User: The surface this binder covers is a patch of helices and loops near the N-terminus of insect vacuolar protein-sorting-associated protein 25. The binder has 71 residues and meets it with two helices.

Target: MDDFDWPWEYNFPPFFTIQLHGKTKELQLSVWTNLVLKYFRHHRESQYTIGDEIVLFSNQQIQRKLSNDGILLILEELEKSGNAAPVDKKRLQWEIYWHPLDEWGNIIYQWASDNGMTNTVCTLYEISQGESSANEEFFGLDQSVLVKALKTLQAKQKCELMSFDDNEGVKFF

Starting binder: MSIREQIEELEEKIEELMAKLEKYVDRQEEAQGDGGYEPSEEEYEEIEDLWIEFRDTQKEYQRLKAELEQQ

How should I read your answers?

Model: As predictions: every structure and binding outcome here is computed, not measured. Each mutant is built on the current lead, initially the starting binder, and compared with it.

User: Binder leucine 21 to lysine, glutamate 22 to arginine, glutamine 58 to asparagine. Leu21 touches target Phe12, Glu22 salt-bridges target Arg64, and Gln58 meets target Trp8. Tighter or looser?

Model: Looser, by prediction, with no reliable placement on the target. Positive charges may sit poorly beside greasy Phe12 and positive Arg64.

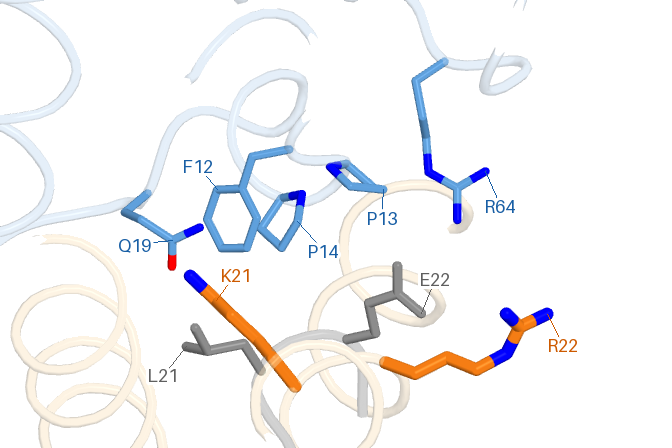
Leucine 21 to lysine and glutamate 22 to arginine near target Phe12 and Arg64, with old side chains gray, new ones orange and target residues blue. These views use one predicted model apiece and draw its polar contacts as dashes; the text goes by what most predictions agree on, which may be fewer bonds.

User: Leucine 21 to methionine, glutamate 48 to isoleucine. Leu21 rests on target Phe12, Glu48 on target Lys23. Keep or toss?

Model: Toss; predicted binding worsens and the binder's position becomes uncertain. Methionine is a mild change, so I suspect the loss of an acid beside Lys23.

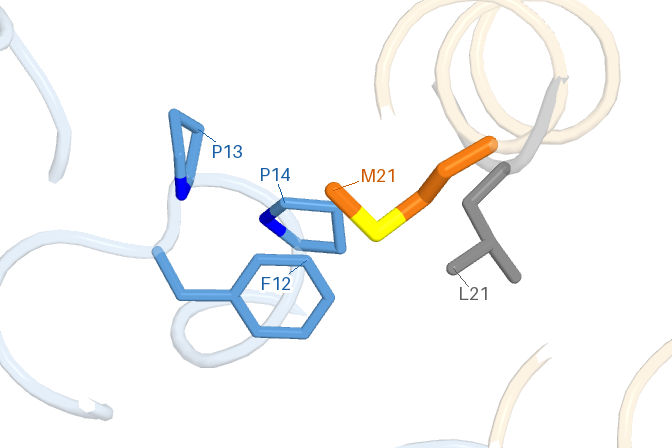
Leucine 21 to methionine near target Phe12, overlaid on the earlier pose.

User: Isoleucine 47 to asparagine, tryptophan 51 to isoleucine, phenylalanine 54 to tyrosine. On the target, Ile47 grazes Gln19, Phe54 contacts Trp8 and Phe12, and Trp51 spans Phe12, Pro14, Phe15, Gln19, Thr24 and Gln28. Is the interaction likely to be reinforced?

Model: No, it is predicted to be undermined, and no clear arrangement emerges. Isoleucine probably cannot cover the same surface as tryptophan's broad ring.

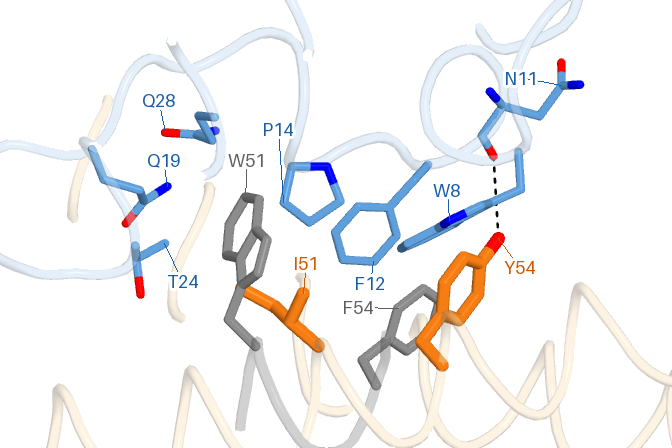
Tryptophan 51 to isoleucine and phenylalanine 54 to tyrosine near target Trp8, Phe12 and Pro14.

User: Leucine 21 to tyrosine, phenylalanine 54 to histidine. Both old residues touch target Phe12, and Phe54 also meets target Trp8. An upgrade?

Model: No, a predicted sidegrade, so the lead stands. Tyr21 keeps Phe12 and adds target Pro14, while His54 retains both partners. Binder Gln28 and Trp51 pick up target Thr17 and Leu27, respectively. Other rings apparently fit this aromatic patch without improving matters.

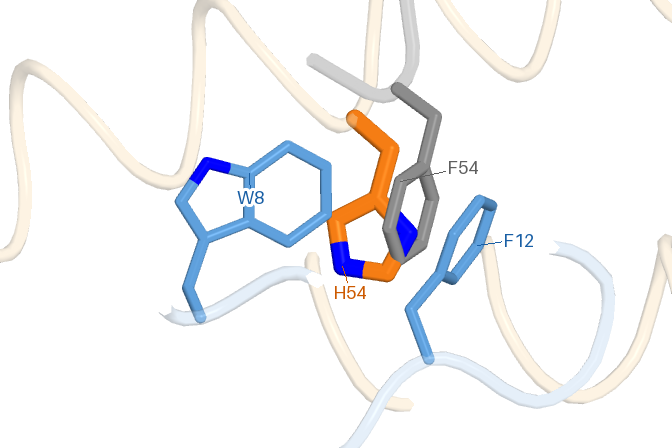
Phenylalanine 54 to histidine beside target Trp8 and Phe12.

User: Trp51 and Phe54 together cover the target's Trp8, Phe12 and Pro14. Rate tryptophan 51 to leucine with phenylalanine 54 to leucine: helps, hurts or neutral?

Model: Hurts, as modelled, leaving no trustworthy complex. Removing both rings may leave too little surface against that patch.

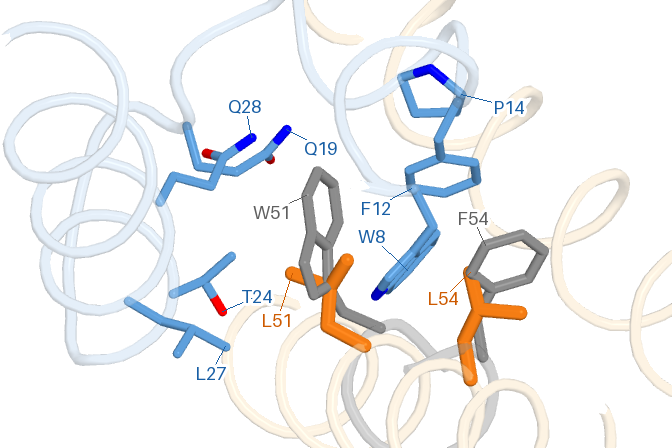
Tryptophan 51 and phenylalanine 54 to leucine near target Trp8, Phe12 and Pro14.

User: Isoleucine 47 to asparagine, glutamate 48 to tryptophan, glutamine 58 to isoleucine. The originals sit by target Gln19, Lys23 and Trp8, respectively. Tighter or looser?

Model: Looser is the prediction, with the docking unresolved. A bulky ring may suit Lys23's polar surroundings poorly, though any of the swaps could contribute.

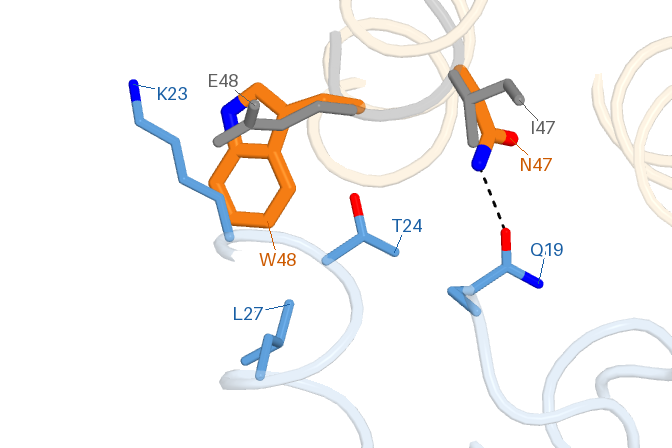
Glutamate 48 to tryptophan and isoleucine 47 to asparagine near target Gln19 and Lys23.

User: Glutamate 22 to aspartate, isoleucine 52 to glutamine, phenylalanine 54 to leucine. Glu22 pairs with target Arg64, Ile52 brushes target Leu27, and Phe54 lies on target Trp8 and Phe12. Keep or toss?

Model: Either; predicted binding is about the same, and the lead stays. Asp22 trades the salt bridge for contact with target Pro14, Gln52 finds no lasting partner, and Leu54 keeps both aromatics. That salt bridge seems dispensable.

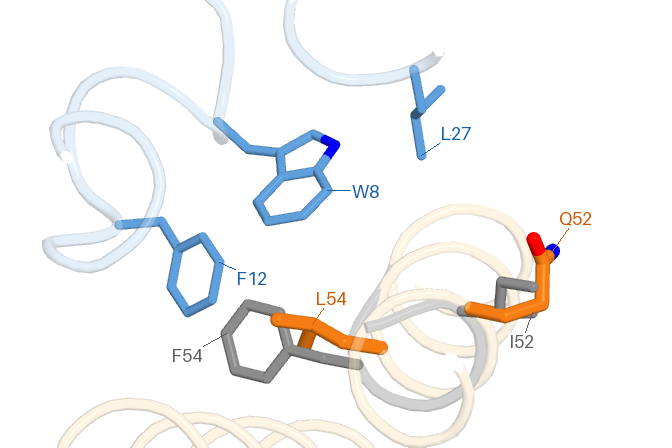
Phenylalanine 54 to leucine and isoleucine 52 to glutamine near target Trp8, Phe12 and Leu27.

User: Methionine 18 to isoleucine, tryptophan 51 to threonine. Met18 touches target Phe12 and Pro13, and Trp51 reaches from target Phe12 to Gln28. Likely to reinforce the interaction?

Model: No, the model leaves it much as is, so the lead holds. The binder shifts, however: Ile18 keeps only Pro13, and Thr51 meets target Trp8 and Phe12. Binder Glu38 gains target His21, and binder Phe54 gains target Asn11. Repositioning may offset the missing ring.

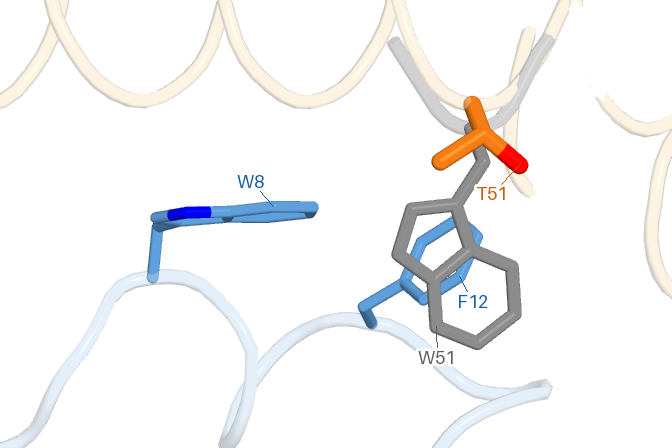
Tryptophan 51 to threonine near target Trp8 and Phe12, with the old binder overlaid on the new pose.

User: Methionine 18 to valine, arginine 55 to isoleucine, glutamine 58 to tyrosine. Met18 contacts target Phe12 and Pro13, the other two target Trp8. An upgrade?

Model: No, a predicted downgrade, without a dependable binding position. The shorter, branched residues at 18 and 55 may lack reach, but the cause is unclear.

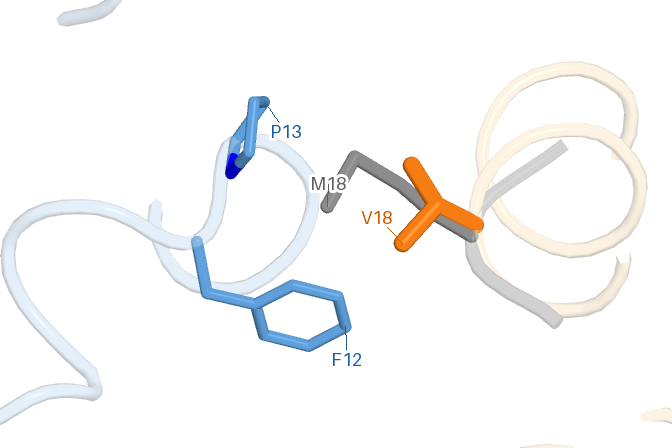
Methionine 18 to valine beside target Phe12 and Pro13.

User: Tyr44 leans on target His21, Trp51 covers the area around target Phe12 and Pro14, and Ile52 skims target Leu27. How do you rate tyrosine 44 to glutamine, tryptophan 51 to phenylalanine and isoleucine 52 to glutamine?

Model: They help predicted binding, and this mutant becomes the current lead. Phe51 holds target Phe12, Pro14, Gln19 and Thr24, while Gln44 only grazes His21 and Gln52 brushes target Lys23. Binder Glu48 now hydrogen-bonds to Thr24, including its backbone, and binder Arg55 bonds to Thr24 too. The smaller ring may let those polar groups approach, though credit belongs to the set.

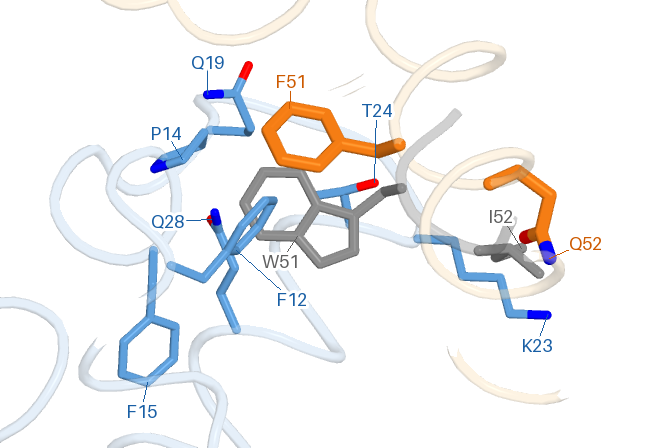
Tryptophan 51 to phenylalanine and isoleucine 52 to glutamine near target Phe12, Pro14, Lys23 and Thr24.

User: Leucine 21 to valine, phenylalanine 51 to leucine, glutamine 58 to glutamate. Leu21 and Phe51 share target Phe12, and Gln58 touches target Trp8. Tighter or looser?

Model: Far looser, by prediction, with no settled fit. Shrinking two side chains around Phe12 could leave a gap, and a charge may suit Trp8 poorly.

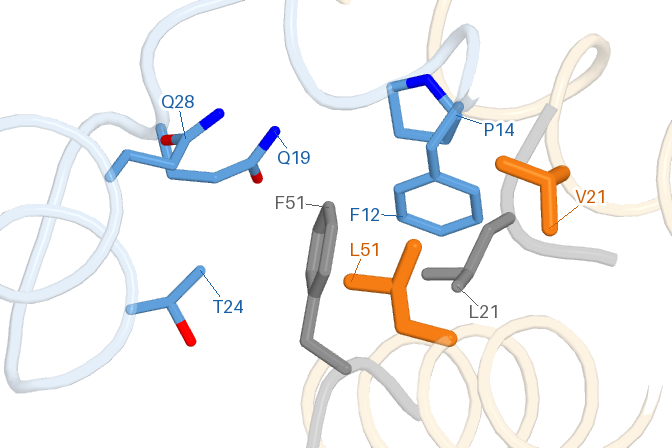
Phenylalanine 51 to leucine and leucine 21 to valine near target Phe12 and Pro14.

User: Glutamate 22 to aspartate, glutamate 48 to lysine, phenylalanine 51 to tyrosine. Glu22 now rests on target Pro13 and Pro14, Glu48 bonds to target Thr24, and Phe51 sits between target Phe12 and Thr24. Keep or toss?

Model: Toss; computed binding worsens sharply, and the geometry is uncertain. Lysine cannot accept hydrogen bonds as glutamate does, and target Lys23 may repel it. Tyrosine's hydroxyl might also crowd the site.

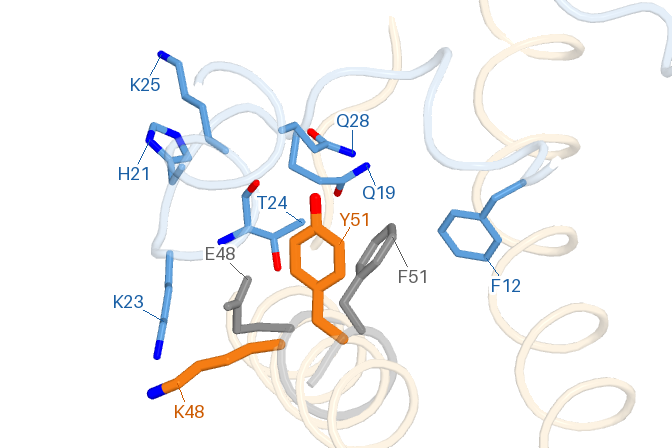
Phenylalanine 51 to tyrosine and glutamate 48 to lysine near target Phe12, Lys23 and Thr24, overlaid on the earlier pose.

User: Glutamate 29 to aspartate, phenylalanine 51 to leucine. Glu29 hydrogen-bonds to target Thr17, and Phe51 contacts target Phe12, Pro14, Gln19 and Thr24. Is the interaction likely to be reinforced?

Model: No, the model has it badly undermined, with no convincing placement. Every mutant with Leu51 has fared worse, suggesting that leucine is a poor stand-in for the flat ring.

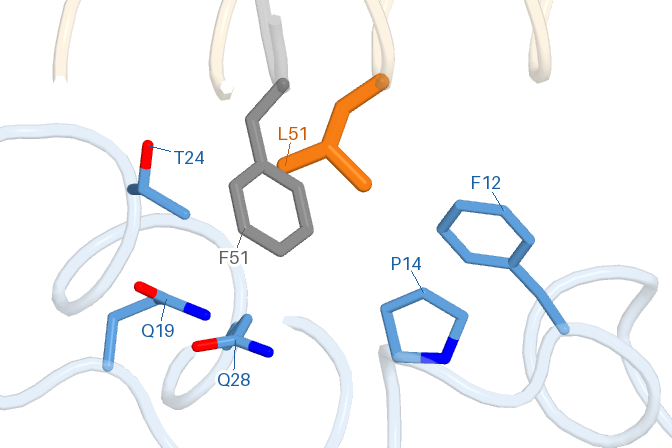
Phenylalanine 51 to leucine near target Phe12, Pro14, Gln19 and Thr24.

User: Glutamate 48 to alanine, phenylalanine 54 to tyrosine, arginine 55 to glutamate. Glu48 and Arg55 bond to target Thr24, Arg55 also touches target Leu27, and Phe54 meets target Trp8 and Phe12. An upgrade?

Model: No, a large predicted downgrade, and the binder finds no definite position. Replacing both of Thr24's hydrogen-bond partners is a plausible cause.

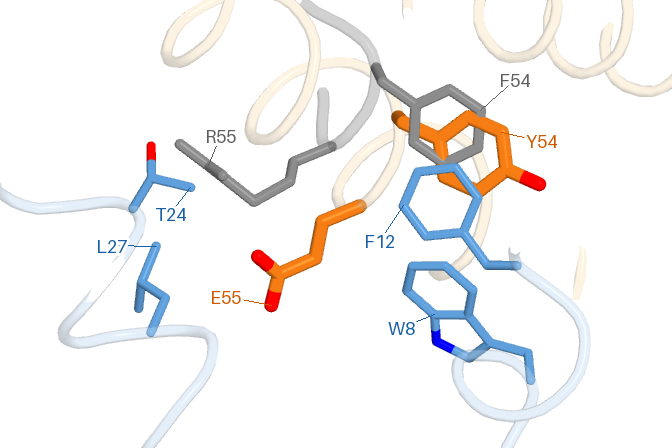
Phenylalanine 54 to tyrosine and arginine 55 to glutamate near target Trp8, Phe12, Thr24 and Leu27.

User: Glu22 lies against target Pro13 and Pro14, Gln58 against target Trp8. Rate glutamate 22 to valine with glutamine 58 to methionine.

Model: It helps greatly in the model, and this is now the current lead. Val22 and Met58 keep the same partners. Nonpolar side chains probably match proline and tryptophan rings better, and cost less to remove from water. Their separate contributions are unknown.

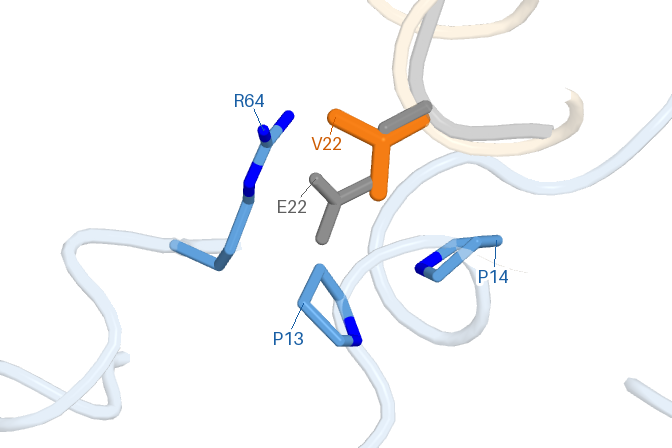
Glutamate 22 to valine near target Pro13, Pro14 and Arg64.

User: Valine 25 to threonine, glutamate 29 to alanine, phenylalanine 54 to tyrosine. On the target, Val25 touches Pro14 and Thr17, Glu29 bonds to Thr17, and Phe54 contacts Trp8 and Phe12. Tighter or looser?

Model: Neither, really, by prediction, so the lead is unchanged. Thr25 and Tyr54 preserve those contacts, probably through similar shapes, while Ala29 hardly reaches Thr17. That hydrogen bond appears optional.

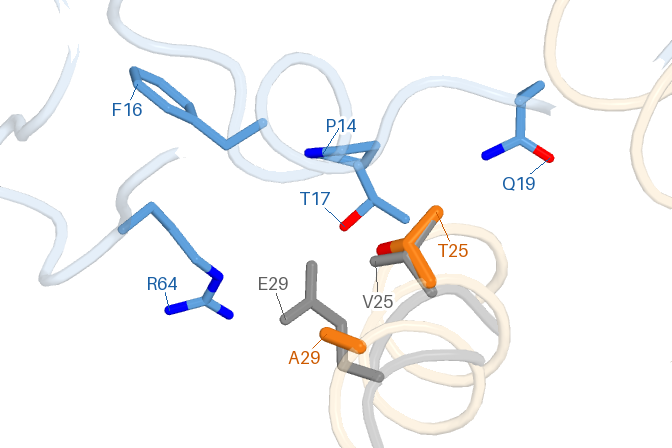
Valine 25 to threonine and glutamate 29 to alanine near target Pro14 and Thr17.

User: Valine 25 to threonine, aspartate 56 to proline. Val25 rests on target Pro14 and Thr17; Asp56 has no regular target partner. Keep or toss?

Model: Either; modelled binding barely differs, and the lead remains. Thr25 keeps its partners and Pro56 has none. Binder Arg55 trades its bond to target Thr24 for a salt bridge with target Glu9, and binder Glu48 bonds to target Lys23's backbone. Binder Met18 gains Pro14, while Val22 loses target Pro13. These exchanges may cancel, though proline usually strains a helix.

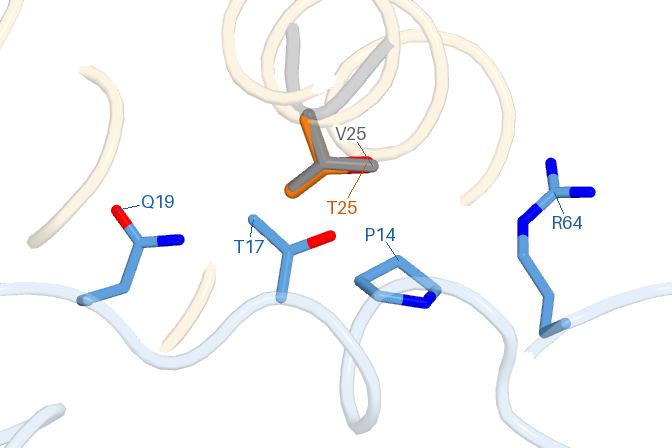
Valine 25 to threonine near target Pro14 and Thr17.

User: Glutamate 29 to aspartate, phenylalanine 54 to leucine, methionine 58 to isoleucine. Glu29 bonds to target Thr17, Phe54 touches target Trp8 and Phe12, and Met58 touches Trp8. Likely to reinforce the interaction?

Model: No, it is expected to be undermined. Asp29 keeps its bond and adds a salt bridge to target Arg64, Ile58 adds Phe12, and binder Met18 gains target Pro14. But Leu54 loses Trp8, binder Leu21 loses Phe12, and binder Val22 loses target Pro13. Poorer nonpolar packing may outweigh the gains. Leu54 was tolerated earlier, so context probably matters.

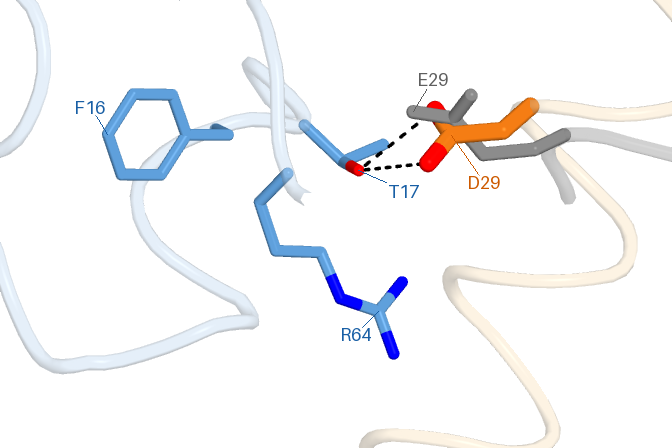
Glutamate 29 to aspartate near target Thr17 and Arg64.

User: Which design is best overall?

Model: The current lead, carrying Val22, Gln44, Phe51, Gln52 and Met58. It is predicted to bind far better than the start, with a confidently modelled interface.

Final binder: MSIREQIEELEEKIEELMAKLVKYVDRQEEAQGDGGYEPSEEEQEEIEDLFQEFRDTMKEYQRLKAELEQQ

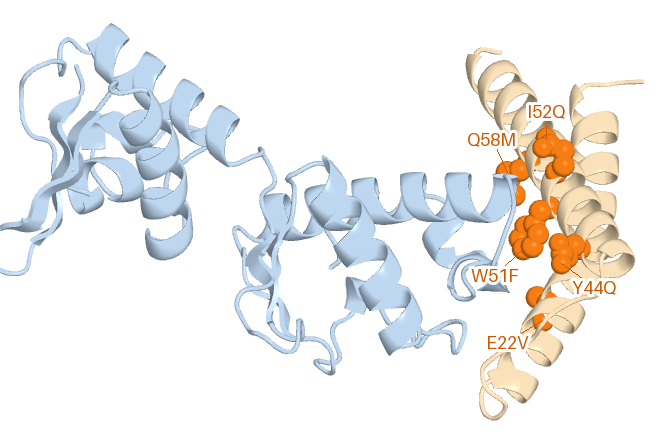
The final complex, with the target pale blue, the binder pale orange and changed side chains as orange spheres.

User: What does this target want from a binder?

Model: The predictions favor nonpolar cover for its Trp8, Phe12, Pro13 and Pro14, supplied by binder Met18, Leu21, Val22, Val25, Phe51, Phe54 and Met58. Position 51 does best in designs with phenylalanine, whereas 25 tolerates threonine and 54 accepts tyrosine or histidine.

Beside that patch, they favor polar partners for target Thr24: an acid at binder position 48 and arginine at 55. At the rim, binder Asp26, Gln28, Glu29 and Gln52 pair with target Arg64, Gln19, Thr17 and Lys23, respectively, though extra salt bridges guarantee nothing.

They disfavor replacing binder Glu48 or Arg55, leucine or isoleucine at 51, and positive charges at 21 and 22. Those swaps all come in combinations, so each warning is an inference.